User: My target is the archaeal RNA polymerase subunit Rpo4: MPPKVLSEKCLTLSEVKELLEEREKEGRLSHAQKATLDYVRLFSKLSASKSRELVNLLVEKYELKELTATQIVNVLPQTVDELKVFLAYETKSFRKEELEGMVNLIREFSEKPE

My starting design is an antibody Fv: VH: QVQLQQSGAELVKPGASVKLSCKASGYTSDNDYIYWVKQRPGQGLEWIGEIYTGNGRTNFNEKFKSKATLTVDKSSSTAYMQLSSLTSEDSAVYYCTRYVLLRYWGQGTLVTVSA VL: DIQMTQSPASLSVSVGETVTITCRASENISSSLAWYQQKQGKSPQLLVYAVDSLEDGVPSRFSGSGSGTQYSLKINSLQSEDFGSYYCQHNYNKSITFGGGTKLEIK

Structure prediction before any mutation:
């Protein structure tokens, strides 16, 4: 009898990093897990909590699918044109005001170099 | 510099309605979320509802859904909240806030409902 | 409905002490937690968003932490301007709830 999938949740790179770092404290990581941890340490850009809240805001306030929001948070596009790349598979059209609102939110959560 | 300027204090009778305003200045984005928050004297903060200025979509705390009506006038950068069928339980300070993180707060409007 | 239980309801402390305020959600709020400060007679001000991200201009003696259902705000080496009321707040699952507040008073 196949298992029932009750829900699925996409994890950002930062959340994967946090989970693997916690697992590393509890015991040894497999070779594949260690390679994944090295990757996510290199490419994660926001803290796990910032990443999760940004995903939640994009989903709840701008009605993005969770996968789309997660991909956006992993890359942090800084312009409307960059953002549009991630929206190609959304079934909803977004008005200019919504696109600008999303970019402003993404910029707020992004780290700023000095 | 973002500033939210709310309308002045109101003294109203039970059963009446009141319309509160919240005008933004210094704001660089045309579209954002505006939230309304109630605080009775000596008590905590209570979310009433929100409105997105881009399309007028609202979402309410169920407790206030029949009490409050939210609108925006984009040309004047002013949000409005109308409270209907006022009772003494509606006597409070009402705040508007702006931005999805509730970063910008108005100074509050005192509403006193007195027989 | 997600309830937010904040403790303690009040504290009487001296300048220089370290304070921890806790906030418990009735269910997982997915890191959608903020902290606000309200000085008497003033509007609330955002201190911390996304659990542990300090708002610009907030002194580093403030820090947030937590996950899932349990969150904390810590104030190290408390200053005279830190007295007032503190509120946690979730913005999750299309609703917003504030905790009941913690009044921080001079001992």
């Amino acid at each position: 009898m196949p298992p029932k999938v009750l829900s699925e949740k996409c994890l950002t790179l930062s959340e994967v990093k946090e989970l693997l770092e916690e697992r590393e404290k509890e015991g040894r990581l497999s070779h594949a897990q260690k390679a994944t941890l090295d990757y996510v340490r290199l490419f994660s850009k926001l803290s796990a909590s910032k990443s999760r809240e940004l995903v939640n805001l994009l989903v709840e306030k701008y009605e993005l699918k969770e996968l789309t929001a997660t991909q956006i948070v992993n890359v942090l596009p800084q312009t409307v044109d960059e953002l549009k790349v991630f929206l190609a598979y959304e079934t909803k059209s977004f008005r200019k005001e919504e696109l600008e609102g999303m970019v402003n939110l993404i910029r707020e959560f992004s780290e700023k170099p000095e | 510099q973002v500033q939210l300027q709310q309308s002045g204090a109101e003294l109203v009778k039970p059963g009446a309605s009141v319309k509160l305003s919240c005008k933004a200045s210094g704001y660089t984005s045309d579209n954002d979320y505006i939230y309304w928050v109630k605080q009775r004297p000596g008590q905590g903060l209570e979310w009433i509802g929100e409105i997105y200025t881009g399309n007028g979509r609202t979402n309410f705390n169920e407790k206030f859904k029949s009490k409050a009506t939210l609108t925006v006038d984009k040309s004047s950068s002013t949000a409005y909240m109308q409270l209907s069928s006022l009772t003494s339980e509606d006597s409070a300070v009402y705040y508007c806030t702006r931005y999805v993180l509730l970063r910008y707060w108005g100074q509050g409007t005192l509403v006193t409902v007195s027989a | 409905d997600i309830q937010m239980t904040q403790s303690p309801a009040s504290l009487s402390v001296s300048v220089g002490e370290t304070v921890t305020i806790t906030c418990r959600a009735s269910e997982n709020i997915s890191s959608s937690l903020a902290w606000y400060q309200q000085k008497q007679g003033k509007s609330p001000q955002l201190l911390v968003y996304a659990v542990d991200s300090l708002e610009d201009g907030v002194p580093s003696r403030f820090s947030g932490s937590g996950s899932g259902t349990q969150y904390s705000l810590k104030i190290n080496s408390l200053q005279s301007e830190d007295f007032g009321s503190y509120y946690c707040q979730h913005n999750y699952n299309k609703s917003i709830t504030f905790g009941g507040g913690t009044k921080l008073e001079i001992k």

How does it sit?

Model: It lies across the target's helices. With each chain numbered sequentially, VH Y33, Y35 and E50 surround target K61, VH V100 and L101 cover a hydrophobic patch, and VL lines the target from S49 to E60. All structures and binding effects here come from computation, not measurement.

User: Tell me what VH V100→G does to predicted affinity.

Model: It lowers it sharply. The CDR-H3 valine rests against target L57, K61 and L105, whereas the glycine variant has no reliable pose. Removing the side chain probably leaves a hydrophobic gap and loosens the loop.

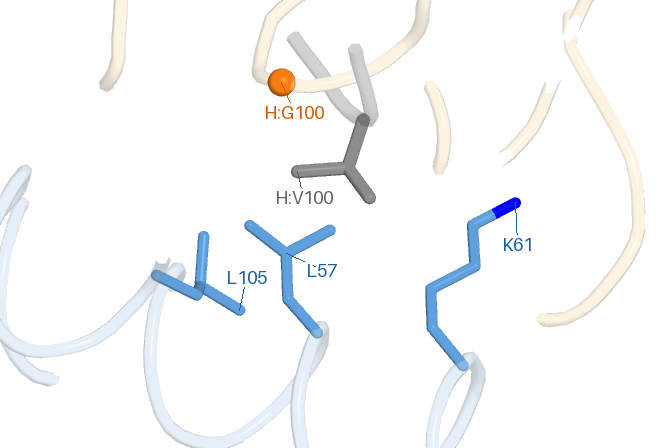
VH V100→G is overlaid on the earlier pose, old side chain gray, new orange, and target L57, K61 and L105 blue. Throughout, dashed lines are the polar contacts of just the one model drawn; the discussion ignores those that don't recur across predictions.

User: Is it true that VH N31→Q with VL Y49→D would leave binding unaffected?

Model: No, predicted binding drops steeply. VH N31 touches target E97, and framework VL Y49 lies against target K50 and F109. The variant cannot be placed confidently. Losing aromatic packing may hurt, but either mutation could be responsible.

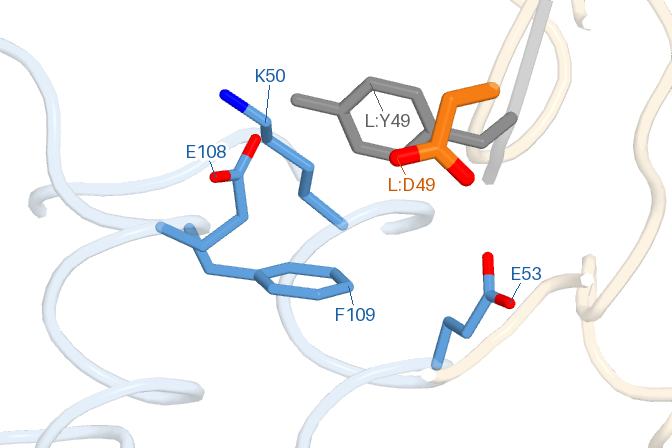
VL Y49→D is overlaid on the earlier pose near target K50, E53, E108 and F109.

User: Does VL S30→T with S32→D leave affinity intact?

Model: Yes, predicted affinity is about the same, but the pose changes. Both CDR-L1 serines hydrogen-bond to target N56. Afterwards, VL T30 has no steady partner and VL D32 only grazes target H31, so this says little about tolerance at the original site. The baseline stays.

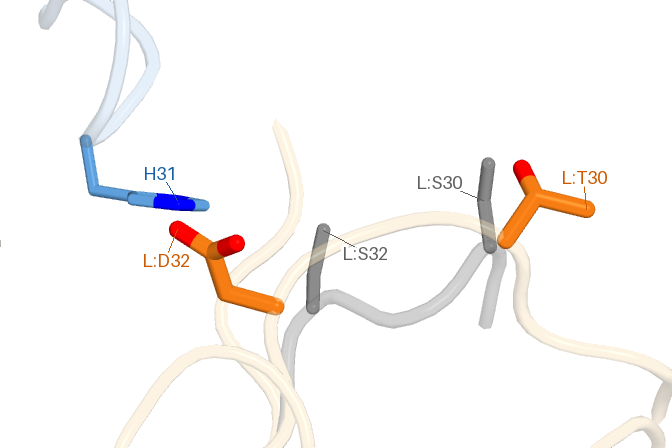
VL S30→T and S32→D appear near target H31, with the old binder overlaid on the new pose.

User: Does the variant with VH Y52→M and VL Y49→D bind more tightly than the baseline?

Model: No, modelled binding is far weaker, with no dependable pose. VH Y52 only brushes target E98, while VL Y49 covers target K50 and F109. Suspicion falls on the recurring aspartate, though it is not isolated.

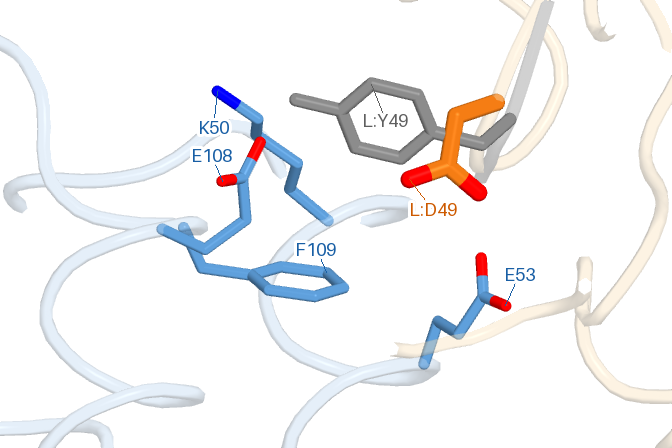
VL Y49→D is superimposed on the earlier pose beside target K50, E53, E108 and F109.

User: Tell me what VH R103→I does to affinity.

Model: It greatly lowers predicted affinity. This CDR-H3 arginine forms a salt bridge with target E108. Isoleucine offers neither charge nor side-chain hydrogen bonds, which may explain why no clear pose emerges.

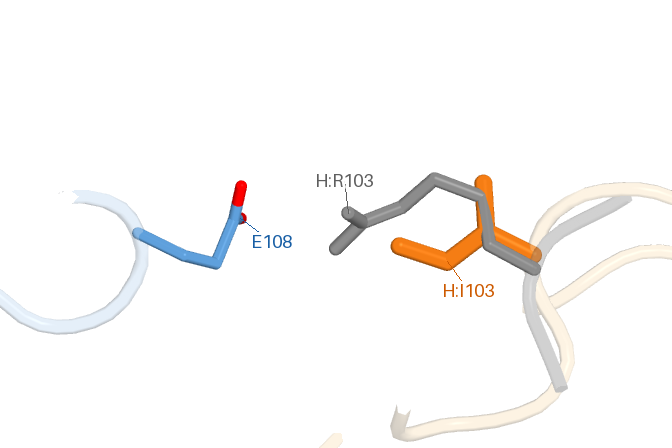
VH R103→I is overlaid on the earlier pose beside target E108.

User: Would VH Y35→V leave binding unaffected?

Model: No, computed binding falls heavily. The CDR-H1 tyrosine hydrogen-bonds to target K61, and the variant's placement is uncertain. Short, nonpolar valine presumably leaves that lysine less well held.

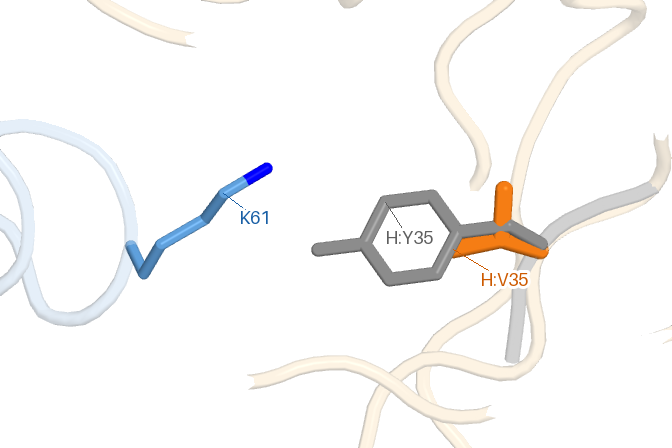
VH Y35→V is overlaid on the earlier pose beside target K61.

User: Does affinity survive VH R103→F with VL S53→G?

Model: No, predicted affinity plunges, and no pose is convincing. VH R103 pairs with target E108, while VL S53 merely skims target K50. The result echoes the earlier nonpolar replacement of this arginine, although the glycine may contribute.

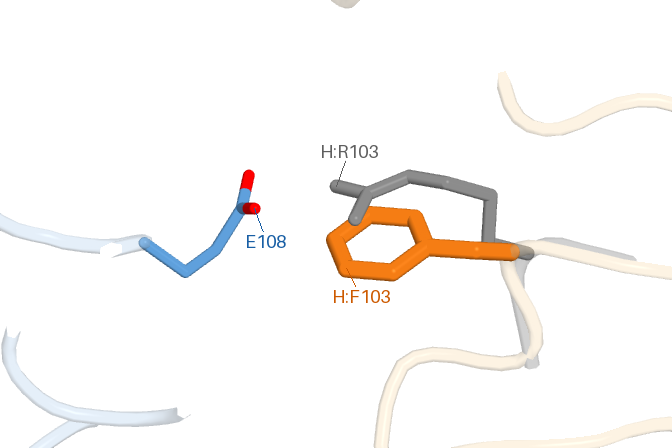
VH R103→F is superimposed on the earlier pose near target E108.

User: Does the variant with VH Y33→F and Y99→Q bind more tightly than the baseline?

Model: Yes, it is predicted to bind more tightly, and it becomes the baseline. VH F33 gives up a hydrogen bond to target K61's backbone but packs against both K61 and Y62. VH Q99 still lies against target E108 and adds a hydrogen bond to it. VL S30 loses contact with target R52. Either mutation could supply the gain.

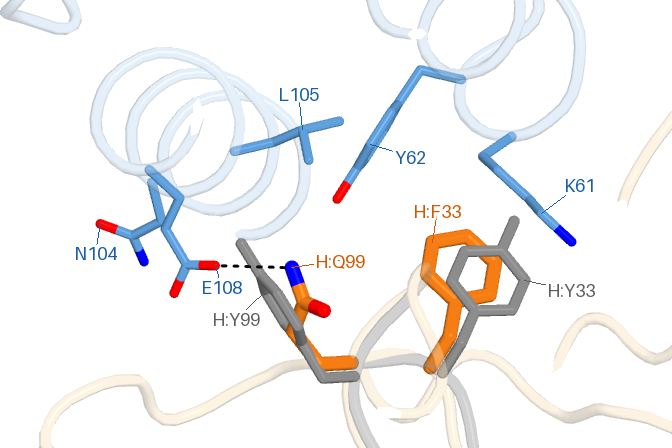
VH Y33→F and Y99→Q appear with target K61, Y62, N104, L105 and E108.

User: Tell me what VL Y92→S with N93→S does to affinity.

Model: It lowers expected affinity substantially. In CDR-L3, residue 92 leaves target N56 and only grazes E60 and K61, while residue 93 trades its backbone hydrogen bond to target E60 for packing. Hydrogen bonds from VH Y35, VL S30 and VL K94 also disappear, suggesting that this loop supports its neighbours.

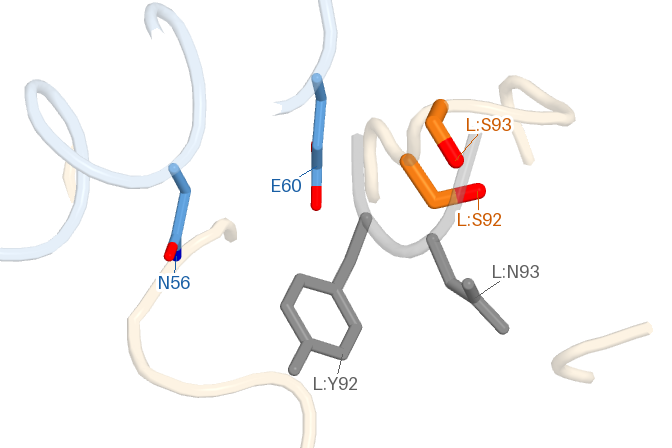
VL Y92→S and N93→S appear with target N56 and E60.

User: Is it true that VH V100→R would leave binding unaffected?

Model: No, predicted binding drops sharply. Valine nestles against target L57 and L105, whereas arginine yields no trustworthy pose. A charge probably fits poorly between these leucines, especially near target K61.

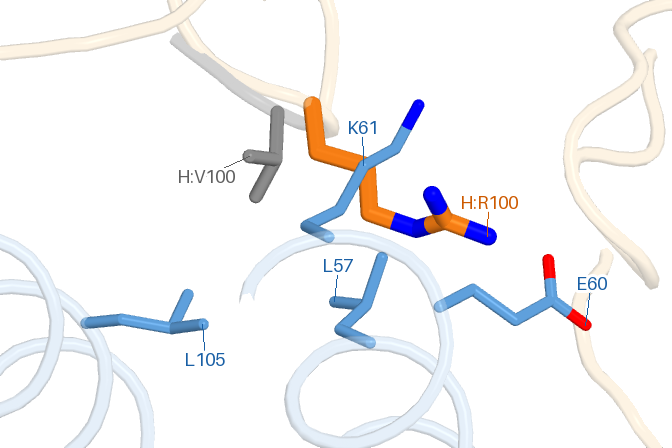
VH V100→R is overlaid on the earlier pose among target L57, E60, K61 and L105.

User: Does VH V100→W leave affinity intact?

Model: Yes, computed affinity is essentially intact. Tryptophan keeps both leucine contacts, reaches target N104 and hydrogen-bonds to target Y62. VL S30 regains target R52, but VH Q99 loses its hydrogen bond to target E108. The patch apparently accepts more hydrophobic bulk without rewarding it, and valine stays.

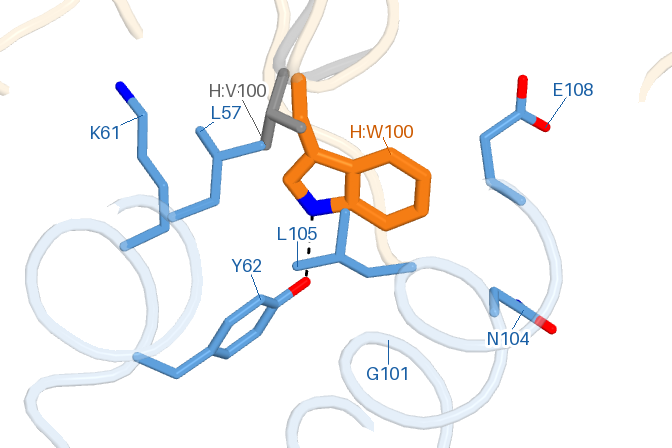
VH V100→W appears among target L57, K61, Y62, G101, N104, L105 and E108.

User: Does the VH I34→V variant bind more tightly than the baseline?

Model: No, predicted binding is essentially unchanged. Neither residue makes lasting contact with the target, so this small CDR-H1 trim plausibly spares the interface. It is not kept.

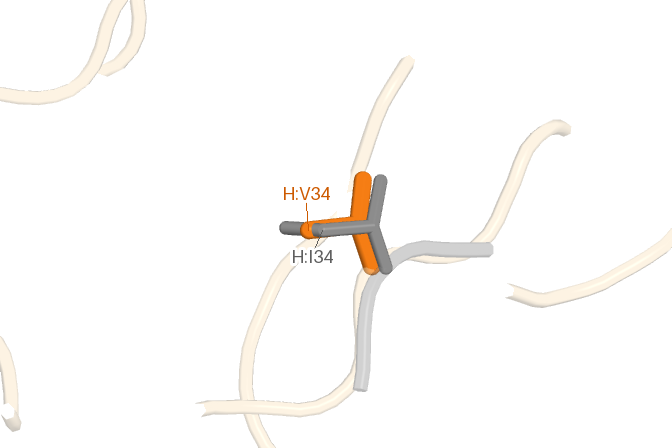
VH I34→V is shown with no target residue close enough to draw.

User: Tell me what VL S32→R with L54→D does to affinity.

Model: It lowers modelled affinity severely, leaving no reliable pose. VL S32 hydrogen-bonds to target N56, while VL L54 has no steady target contact. Arginine might crowd the helix, or aspartate might unsettle CDR-L2.

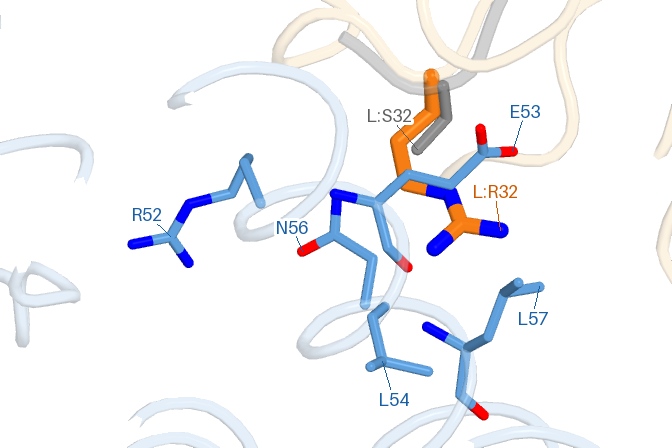
VL S32→R is overlaid on the earlier pose near target R52, E53, L54, N56 and L57.

User: Would VH Y35→E with VL S31→H leave binding unaffected?

Model: No, binding is predicted to drop. VH E35 loses tyrosine's hydrogen bond to target K61, while VL H31 touches target S49 and R52 just as serine does. VH N31 and VL A50 gain contacts, but VH Y52 leaves target E98 and salt bridges to target E63 and E108 break. Losing VH Y35 is the likelier cause, though unproven.

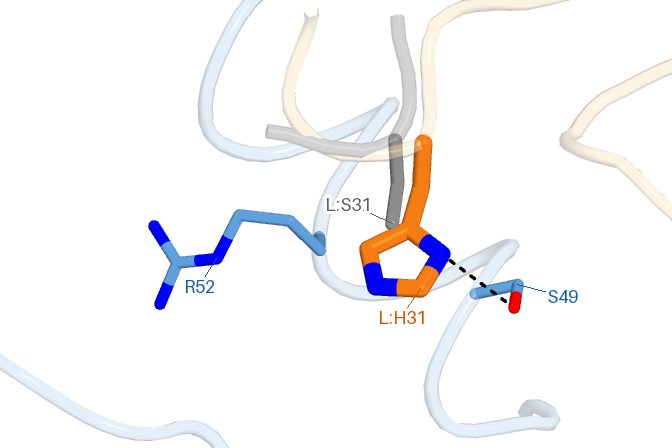
VL S31→H appears with target S49 and R52.

User: Does VL Y92→G leave affinity intact?

Model: No, predicted affinity drops. Tyrosine leans on target N56, whereas glycine only skims target E60. Although VH V100 gains target K61, VH Y52 leaves target E98, and VL S30 and N93 each lose a hydrogen bond. The ring may help position nearby polar groups.

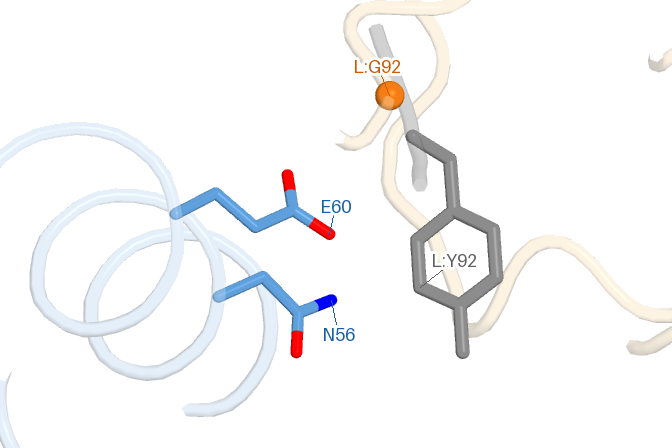
VL Y92→G appears with target N56 and E60.

User: Does the variant with VH F33→E and VL S31→R bind more tightly than the baseline?

Model: No, expected binding is much weaker, and the pose is unresolved. VH F33 covers target K61 and Y62, and VL S31 adjoins target S49 and R52. Glutamate sacrifices the ring and arginine may repel target R52, but their effects cannot be separated.

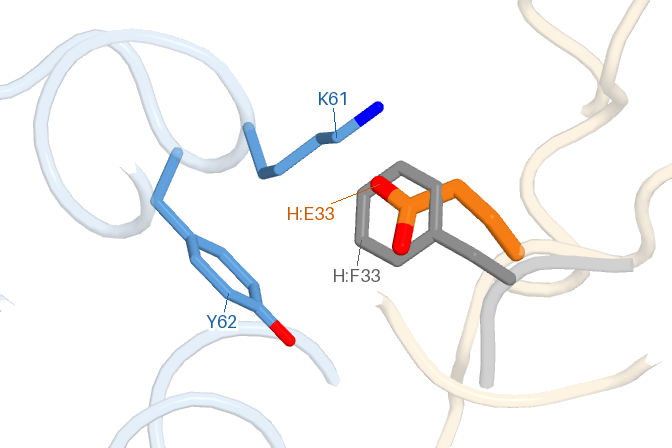
VH F33→E is overlaid on the earlier pose beside target K61 and Y62.

User: Tell me what VH Y52→F does to affinity.

Model: It raises predicted affinity and is kept. In the baseline, this CDR-H2 tyrosine contacts target Y62 and E98 and hydrogen-bonds to E97's backbone. Phenylalanine loses that bond but packs against all three plus target G101, perhaps settling more snugly without the hydroxyl. VH N31 gains hydrogen bonds to target E100 and N104. The improvement comes despite losing the VH R57 and R103 salt bridges and VH Q99's hydrogen bond.

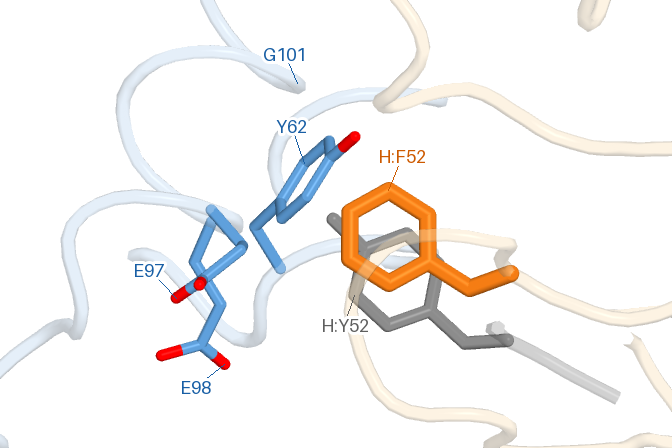
VH Y52→F appears with target Y62, E97, E98 and G101.

User: Which design is best overall?

Model: The one carrying VH Y33→F, Y52→F and Y99→Q: VH: QVQLQQSGAELVKPGASVKLSCKASGYTSDNDFIYWVKQRPGQGLEWIGEIFTGNGRTNFNEKFKSKATLTVDKSSSTAYMQLSSLTSEDSAVYYCTRQVLLRYWGQGTLVTVSA VL: DIQMTQSPASLSVSVGETVTITCRASENISSSLAWYQQKQGKSPQLLVYAVDSLEDGVPSRFSGSGSGTQYSLKINSLQSEDFGSYYCQHNYNKSITFGGGTKLEIK

Its predicted binding is far better than the starting design's, and its interface is modelled with confidence.

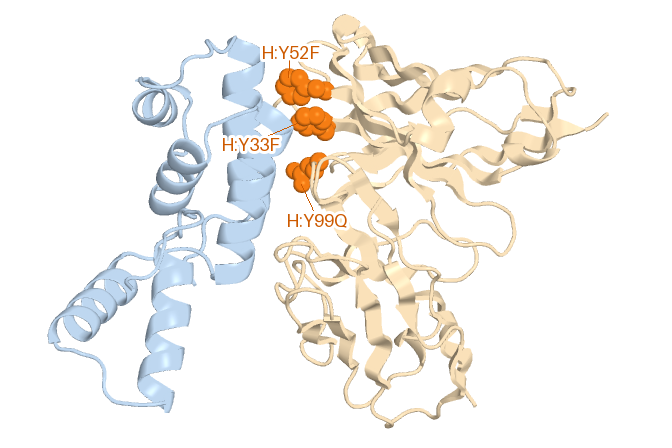
The whole final complex shows the target pale blue, the binder pale orange and the mutated side chains as orange spheres.

User: What does this target want from a binder?

Model: The predictions favor a hydrophobic centre with polar anchors. That means phenylalanines at VH 33 and 52 around target Y62, valine or tryptophan at VH 100 against target L57 and L105, and VH L101 and VL Y49 over target F109.

Target K61 is held by VH Y35 and E50. Target E108 suits VH Q99 and R103, although the arginine ends up bonding to its backbone, so the salt bridge itself seems dispensable. Small CDR-L1 residues fit along target S49 to N56, and the CDR-L3 backbone bonds to target E60.

The predictions disfavor glycine or arginine at VH 100, nonpolar replacements for VH R103, and shrinking VH Y35 or VL Y92. New charges at VH 33 or VL 31, 32, 49 and 54 also look risky, though that evidence comes only from paired mutations.